User: The target is an SRPBCC family protein from Dermacoccus.

Target sequence: MEFSTTQEIHADLATVWAALGDPQNWVKWMDDLTDVKPENGTTAPGPGARYSASQAWWRFDNQRLTIHDYRPNERLTYSAETTGGGVTFEYTLRQVDERHVAVHFLLRMDSTFAKVNASMSGPLLEKKLNAEAAQLRDYCEAQASTRTA

Starting nanobody, numbered sequentially: EVQLVESGGGLVQPGGSLRLSCAASGFDFDLNVMSWVRQAPGKGLEWVATIGKRGIEKYYVDSVKGRFTISRDNAKKSLYLQMNSLRAEDTAVYYCARSPYLYIYDPEALQSLHRGQGTLVTVSS

Modelled complex:
Amino acid sequence: MEFSTTQEIHADLATVWAALGDPQNWVKWMDDLTDVKPENGTTAPGPGARYSASQAWWRFDNQRLTIHDYRPNERLTYSAETTGGGVTFEYTLRQVDERHVAVHFLLRMDSTFAKVNASMSGPLLEKKLNAEAAQLRDYCEAQASTRTA
Amino acid sequence: EVQLVESGGGLVQPGGSLRLSCAASGFDFDLNVMSWVRQAPGKGLEWVATIGKRGIEKYYVDSVKGRFTISRDNAKKSLYLQMNSLRAEDTAVYYCARSPYLYIYDPEALQSLHRGQGTLVTVSS
């Protein structure tokens, strides 16, 4: 099962990637993410980088993250292992113009996560994905405003 | 040491309003999701509302939706609950808590929350 949404963000690409491309920065804009810590020698984002995360959202309270694909300013793919199964996230950036980036958010559940969570998972995950996309937009647009000053 | 101090409770007639406050100290309030939970006389704990770290995401149990508003002031390290259109079934001790979840329906999770002493709200004619 998968869900996607696209968020238009009126900020420069560097601002959007700074917020999105380092999991340790997600606490600055995700309203319910309380901690992200690098694991086992991770010093920078990249393929194979690992993190632990605490998020106050249903079954995501003890996540282990692994980056699978990392293309600066273009794409970040990672998996989150939770107590209810695995979820894969993919963020793809497309620069529309100097101060306009479109971010495509893709969420894919593994079969275990989908089965365990079938009665509630779809509508809740879609609502959550849209809320997080809007939070990223608002954060990045605020950051871009301060940079022009 | 983590401390949460609730205030603002009292006796109010049905249809009335109250505003609850919670003063937090001993932890990074700004980095924490916060909740209100309540316990009616002779009942178990019930989750009421949750607010995200910057006050963007707000969630409510269905029975209070449209009547209660959760808010926070991170500069003052304070959490609030504006309660309007109060009903007799809202009578409870209200607790402020640092919350690991946006929704808390599991009784064991509710019971394990670190919470203050609570503030009593009585809704009666």

Advisor: Every structure and binding verdict here comes from prediction, not measurement.

User: The starting binder has no reliable pose, so no assignable contacts. What does p.Ile56Lys/p.Tyr101Phe do?

Advisor: It is predicted to stabilize the complex greatly and becomes the incumbent, the design to build on. In CDR2, Lys56 rests against target Asp31 and Gln135, its backbone hydrogen-bonding to Asp31. In CDR3, Phe101 meets target Arg59 and Phe60. Either mutation could be responsible.

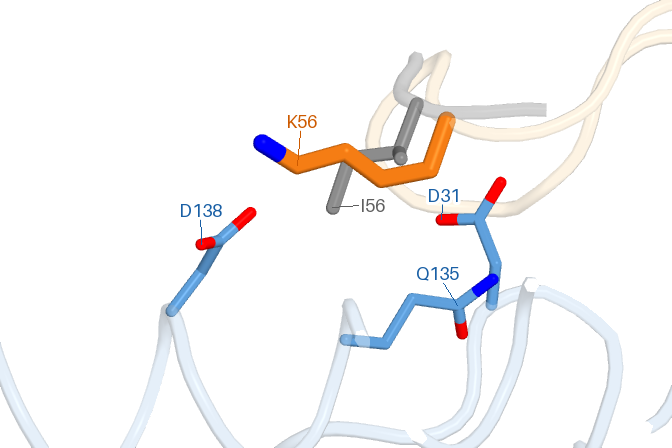
Mutation p.Ile56Lys, old side chain gray and new orange, with target Asp31, Gln135 and Asp138 in blue. Here and below, any dashes link polar atoms that lie close in one sampled model; a bond that most other predictions lack is treated as absent in the text.

User: Binder Gly52 grazes target Asp31, and Phe101 lies against target Arg59 and Phe60. What about p.Gly52Pro/p.Phe101Tyr?

Advisor: The calculation strongly disfavors it. No dependable pose emerges; proline may distort CDR2, or tyrosine's hydroxyl may suit the site poorly.

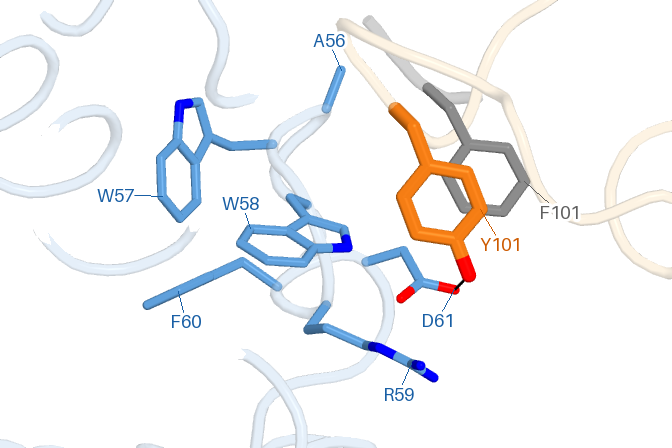
Mutation p.Phe101Tyr with target Arg59, Phe60 and Asp61.

User: And p.Gly52Lys/p.Leu102Trp? Besides glycine's light touch, this alters Leu102, which contacts target Asp32, Ala56 and Trp57.

Advisor: This mutant is predicted to bind far more weakly. Its placement is uncertain, and either larger side chain might crowd the interface.

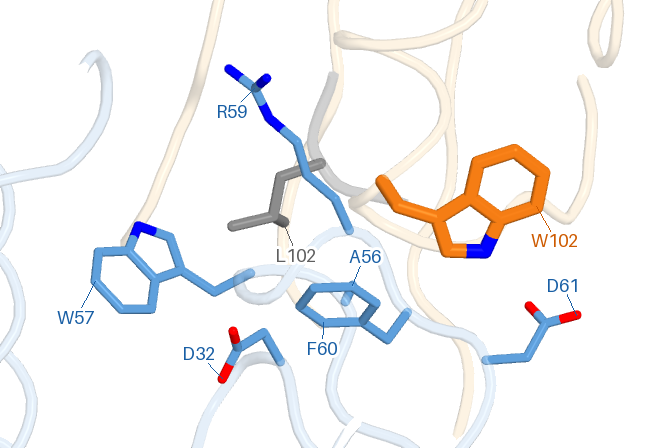
Mutation p.Leu102Trp laid onto the earlier pose, with target Asp32, Ala56 and Trp57.

User: Binder Arg54 hydrogen-bonds to the backbone of target Val27 and Lys28. How does p.Arg54Ile/p.Phe101Gly fare, also removing the ring against target Arg59?

Advisor: It is far inferior by the score, with no settled pose. Lost aromatic packing, a looser CDR3 or branching at 54 could each contribute.

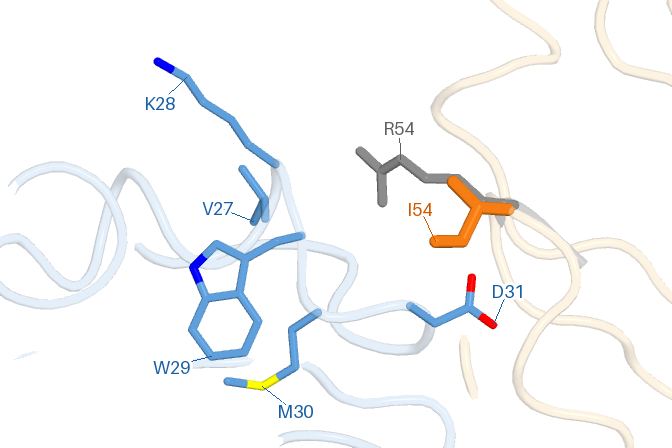
Mutation p.Arg54Ile with target Val27, Lys28 and Asp31.

User: Binder Glu57 salt-bridges target Lys128 and hydrogen-bonds to Gln135, but sits near the target's acidic Asp32. What of p.Glu57Met?

Advisor: It is predicted to impair binding severely. No reliable pose remains, suggesting that glutamate's polar bonds outweigh the nearby repulsion.

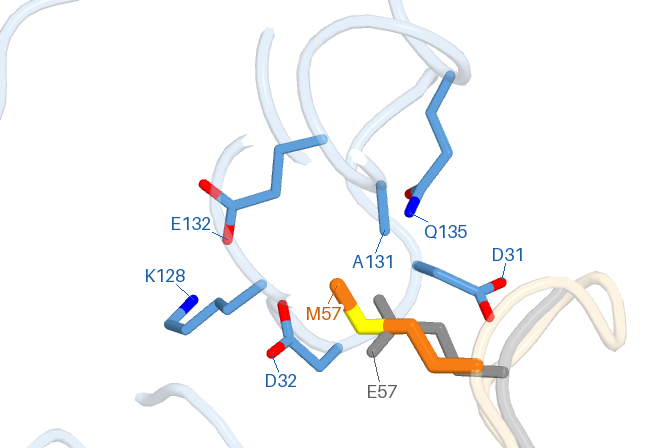
Mutation p.Glu57Met with target Asp32, Lys128 and Gln135.

User: What if p.Glu57Gly/p.Leu102Asp replaces both that glutamate and the leucine against target Asp32 and Trp57?

Advisor: The pair is heavily disfavored by the calculation and cannot be placed confidently. Glycine cannot form the salt bridge, and aspartate may repel target Asp32.

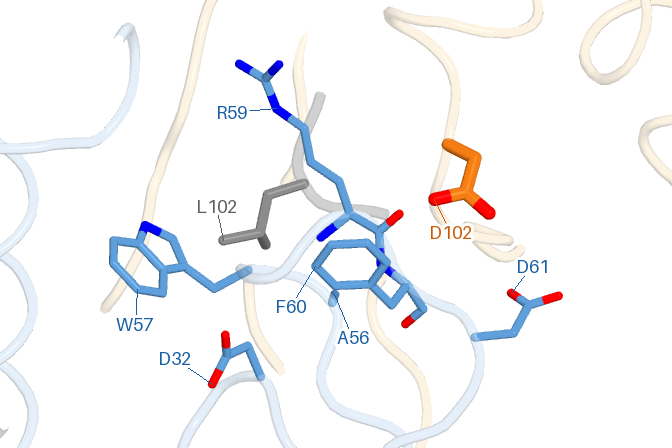
Mutation p.Leu102Asp laid onto the earlier pose, with target Asp32, Ala56 and Trp57.

User: How about p.Arg54Leu/p.Leu102Met, changing the arginine on target Lys28 and that same leucine?

Advisor: Predicted to bind more tightly, it becomes the incumbent. Leu54 leans on target Trp29, while Met102 keeps leucine's contacts. Binder Gly55, Lys56 and Tyr59 gain bonds to target Asp31, Asp138 and Trp57, respectively. CDR2 may sit better, though neither mutation is isolated.

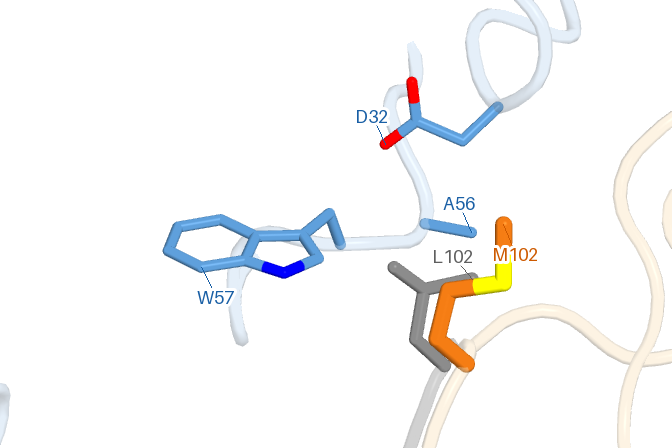
Mutation p.Leu102Met with target Asp32, Ala56 and Trp57.

User: Binder Glu57 still pairs with target Lys128. What does p.Glu57Met do in this background?

Advisor: It is predicted to destabilize the complex. Met57 keeps the backbone bond to target Asp31, but the salt bridges to target Lys128 and, from binder Lys56, to Asp138 disappear. Charge pairing again seems important.

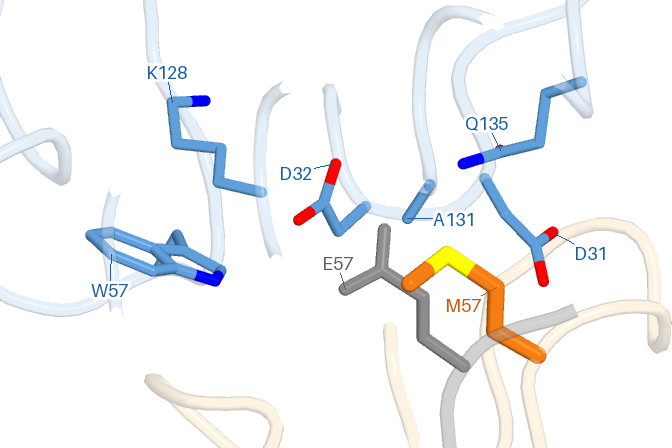
Mutation p.Glu57Met with target Asp31, Lys128 and Gln135.

User: And p.Gly52Tyr/p.Leu54Val, where glycine brushes target Asp31 and leucine touches Trp29?

Advisor: By the score it is much inferior, and its pose is unresolved. Tyrosine may not fit, or valine may pack less well.

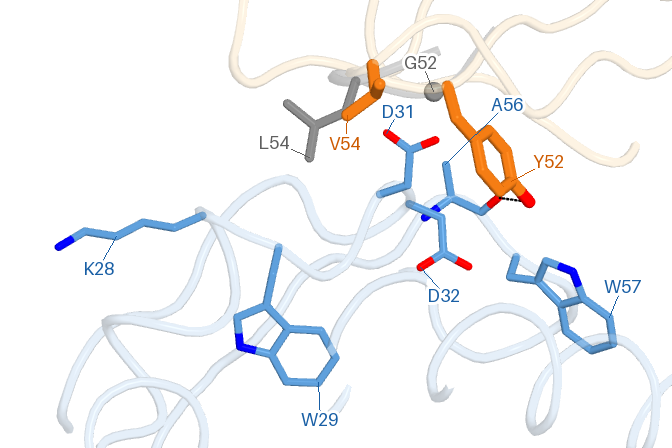
Mutations p.Gly52Tyr/p.Leu54Val with target Trp29, Asp31 and Asp32.

User: Binder Pro107 has no steady partner, whereas Glu57 has target Lys128. What follows from p.Glu57Arg/p.Pro107Glu?

Advisor: Binding is predicted to be greatly impaired, with no convincing pose. Arginine plausibly repels target Lys128, although losing proline could also unsettle CDR3.

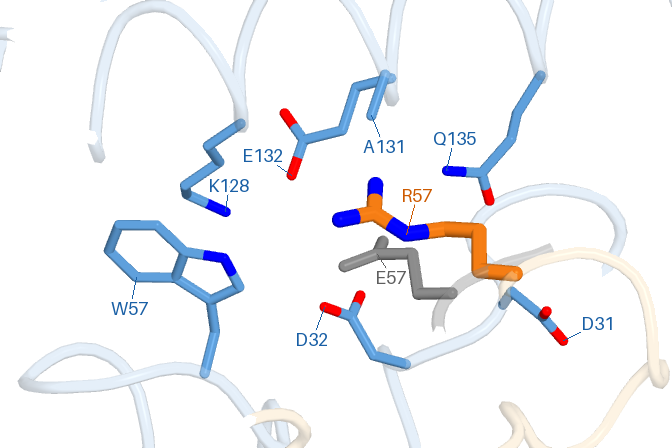
Mutation p.Glu57Arg with target Asp31, Lys128 and Gln135.

User: Binder Tyr103 only skims target Trp57, and Ala109 makes no lasting contact. What about p.Tyr103Phe/p.Ala109Glu?

Advisor: The calculation favors this mutant, making it the incumbent. Phe103 settles against target Trp57 and bonds through its backbone to target Arg59, which also salt-bridges binder Glu109. Aromatic packing, charge pairing or both may help.

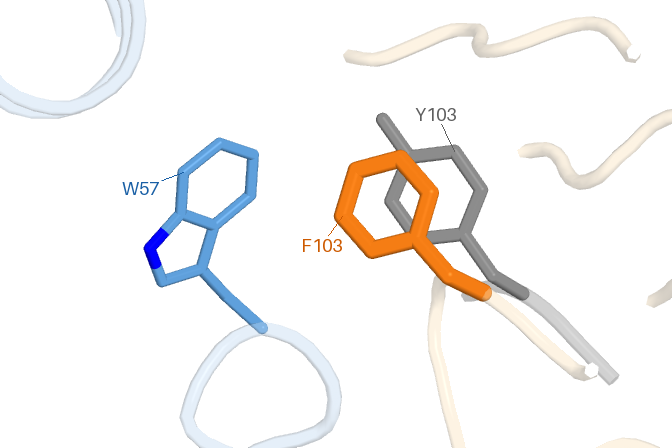
Mutation p.Tyr103Phe with target Trp57.

User: How does p.Gly55Lys/p.Phe101Glu compare? The glycine's backbone bonds to target Asp31, and the phenylalanine rests on target Arg59.

Advisor: It is predicted to destabilize the complex sharply. No trustworthy pose results; the CDR2 turn may need glycine, or glutamate may be a poor substitute for a ring.

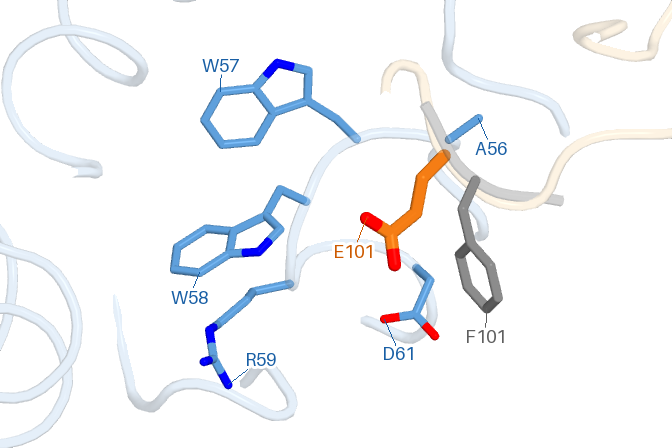
Mutation p.Phe101Glu with target Arg59 and Asp61.

User: Binder Met102 touches target Asp32 and Ala56, while Glu109 pairs with target Arg59. What of p.Met102Thr/p.Glu109Arg?

Advisor: Far weaker binding is predicted. Thr102 still touches target Ala56 but loses the backbone bond to it and the Asp32 contact. Arg109 switches to target Asp61, and binder Gly55 releases target Asp31. The new bridge apparently cannot offset the losses.

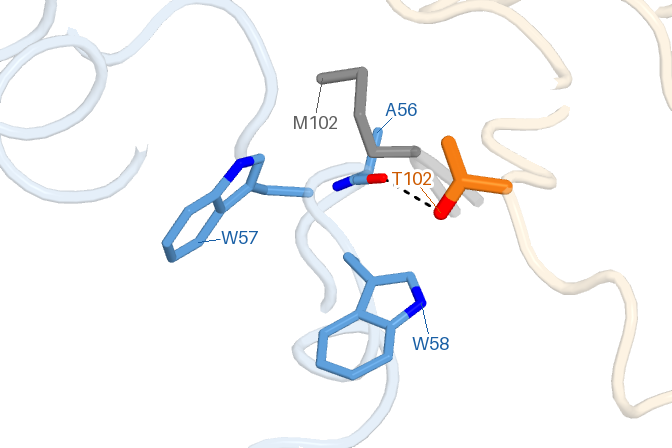
Mutation p.Met102Thr, the old binder laid onto the new pose, with target Ala56 and Trp57.

User: Binder Ile104 has no consistent target contact. Does p.Ile104Ser matter?

Advisor: It is strongly disfavored by the calculation and leaves no clear pose. Contacts do not explain this; isoleucine perhaps supports the shape of CDR3.

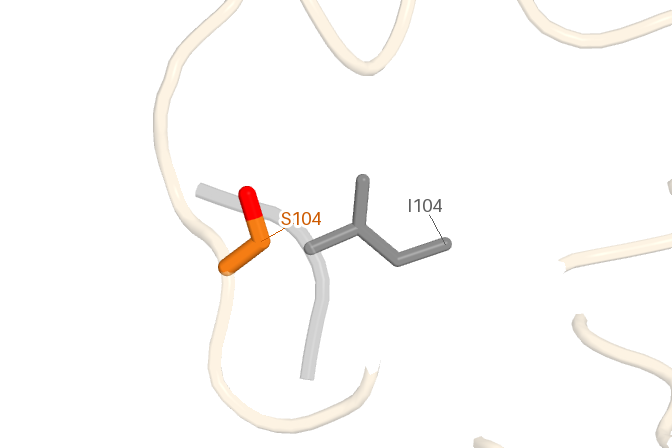
Mutation p.Ile104Ser, with no target residue close enough to draw.

User: What does p.Phe101Tyr do alone, given the ring's contact with target Arg59?

Advisor: It is predicted to impair binding greatly. Tyr101 hydrogen-bonds to target Asp61 instead, while binder Tyr59 and Phe103 lose their packing against target Trp57. The hydroxyl may draw the loop out of position.

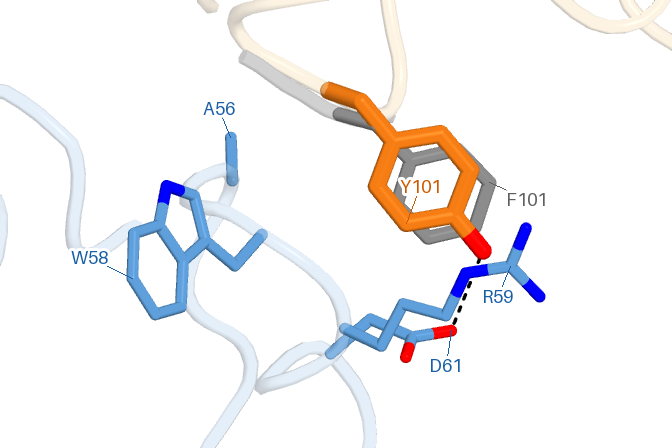
Mutation p.Phe101Tyr with target Arg59 and Asp61.

User: And p.Glu109Asp, shortening the acid paired with target Arg59?

Advisor: The score is essentially unchanged, so the incumbent stays. The salt bridge and binder Phe103's backbone bond to target Arg59 both vanish, suggesting that they contribute little.

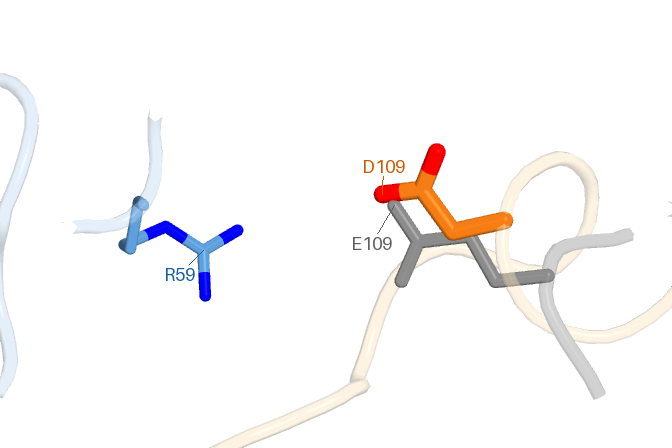
Mutation p.Glu109Asp with target Arg59.

User: Binder Tyr105 lacks a steady target partner. What happens with p.Tyr105Pro?

Advisor: It is predicted to improve binding and becomes the incumbent. Pro105 merely grazes target Arg59, but binder Ile104 gains a backbone bond to that arginine, and binder Tyr59 adds contacts with target Trp57 and Lys127. Proline may hold CDR3 in a suitable shape.

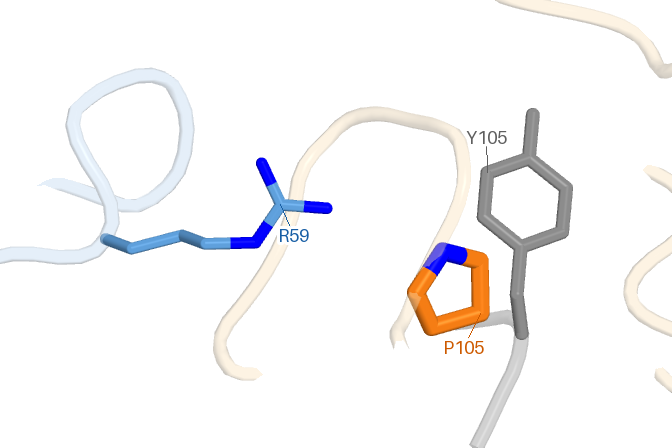
Mutation p.Tyr105Pro with target Arg59.

User: What about p.Gly52Lys alone, at the glycine just touching target Asp31?

Advisor: This mutant is far inferior by the score and has no reliable pose. There is probably too little room for lysine, despite its complementary charge.

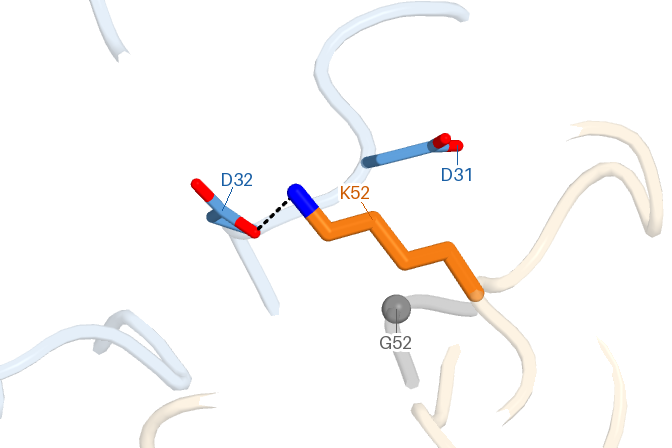
Mutation p.Gly52Lys with target Asp31 and Asp32.

User: Which design is best overall, and what does this target want?

Advisor: The best carries p.Arg54Leu/p.Ile56Lys/p.Tyr101Phe/p.Leu102Met/p.Tyr103Phe/p.Tyr105Pro/p.Ala109Glu. It has a confidently modelled interface and is predicted to bind far more tightly than the start.

Final sequence: EVQLVESGGGLVQPGGSLRLSCAASGFDFDLNVMSWVRQAPGKGLEWVATIGKLGKEKYYVDSVKGRFTISRDNAKKSLYLQMNSLRAEDTAVYYCARSPFMFIPDPEELQSLHRGQGTLVTVSS

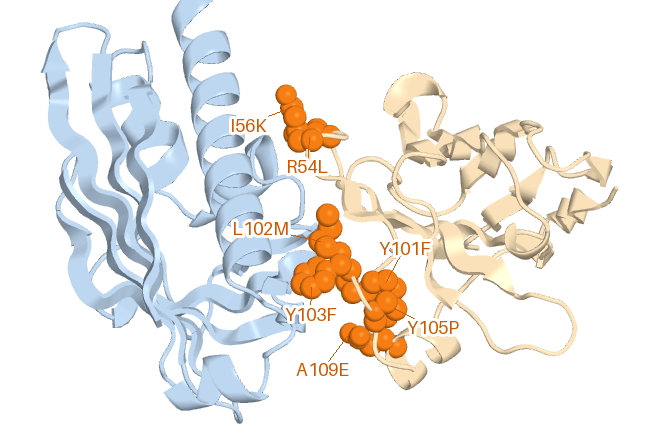
The final complex, target pale blue and binder pale orange, with side chains that differ from the start as orange spheres.

The predictions favor a CDR2 whose backbone, from Lys53 to Glu57, surrounds target Asp31 with hydrogen bonds. Matching charges accompany it: binder Lys56 for target Asp138, and binder Glu57 for target Lys128. Glycine appears preferred at binder 52 and possibly 55, and leucine is accepted at 54.

Target Trp57 gathers hydrophobic side chains from binder Tyr59, Met102 and Phe103, while target Arg59 bonds to the CDR3 backbone. In that loop the calculation favors Phe101, Ile104 and Pro105, perhaps for shape, and accepts either acid at 109.

On the binder, single mutations argue against lysine at 52, methionine at 57, tyrosine at 101 and serine at 104. Very bulky or polar residues at 102 also look unfavorable, though that evidence comes only from double mutants.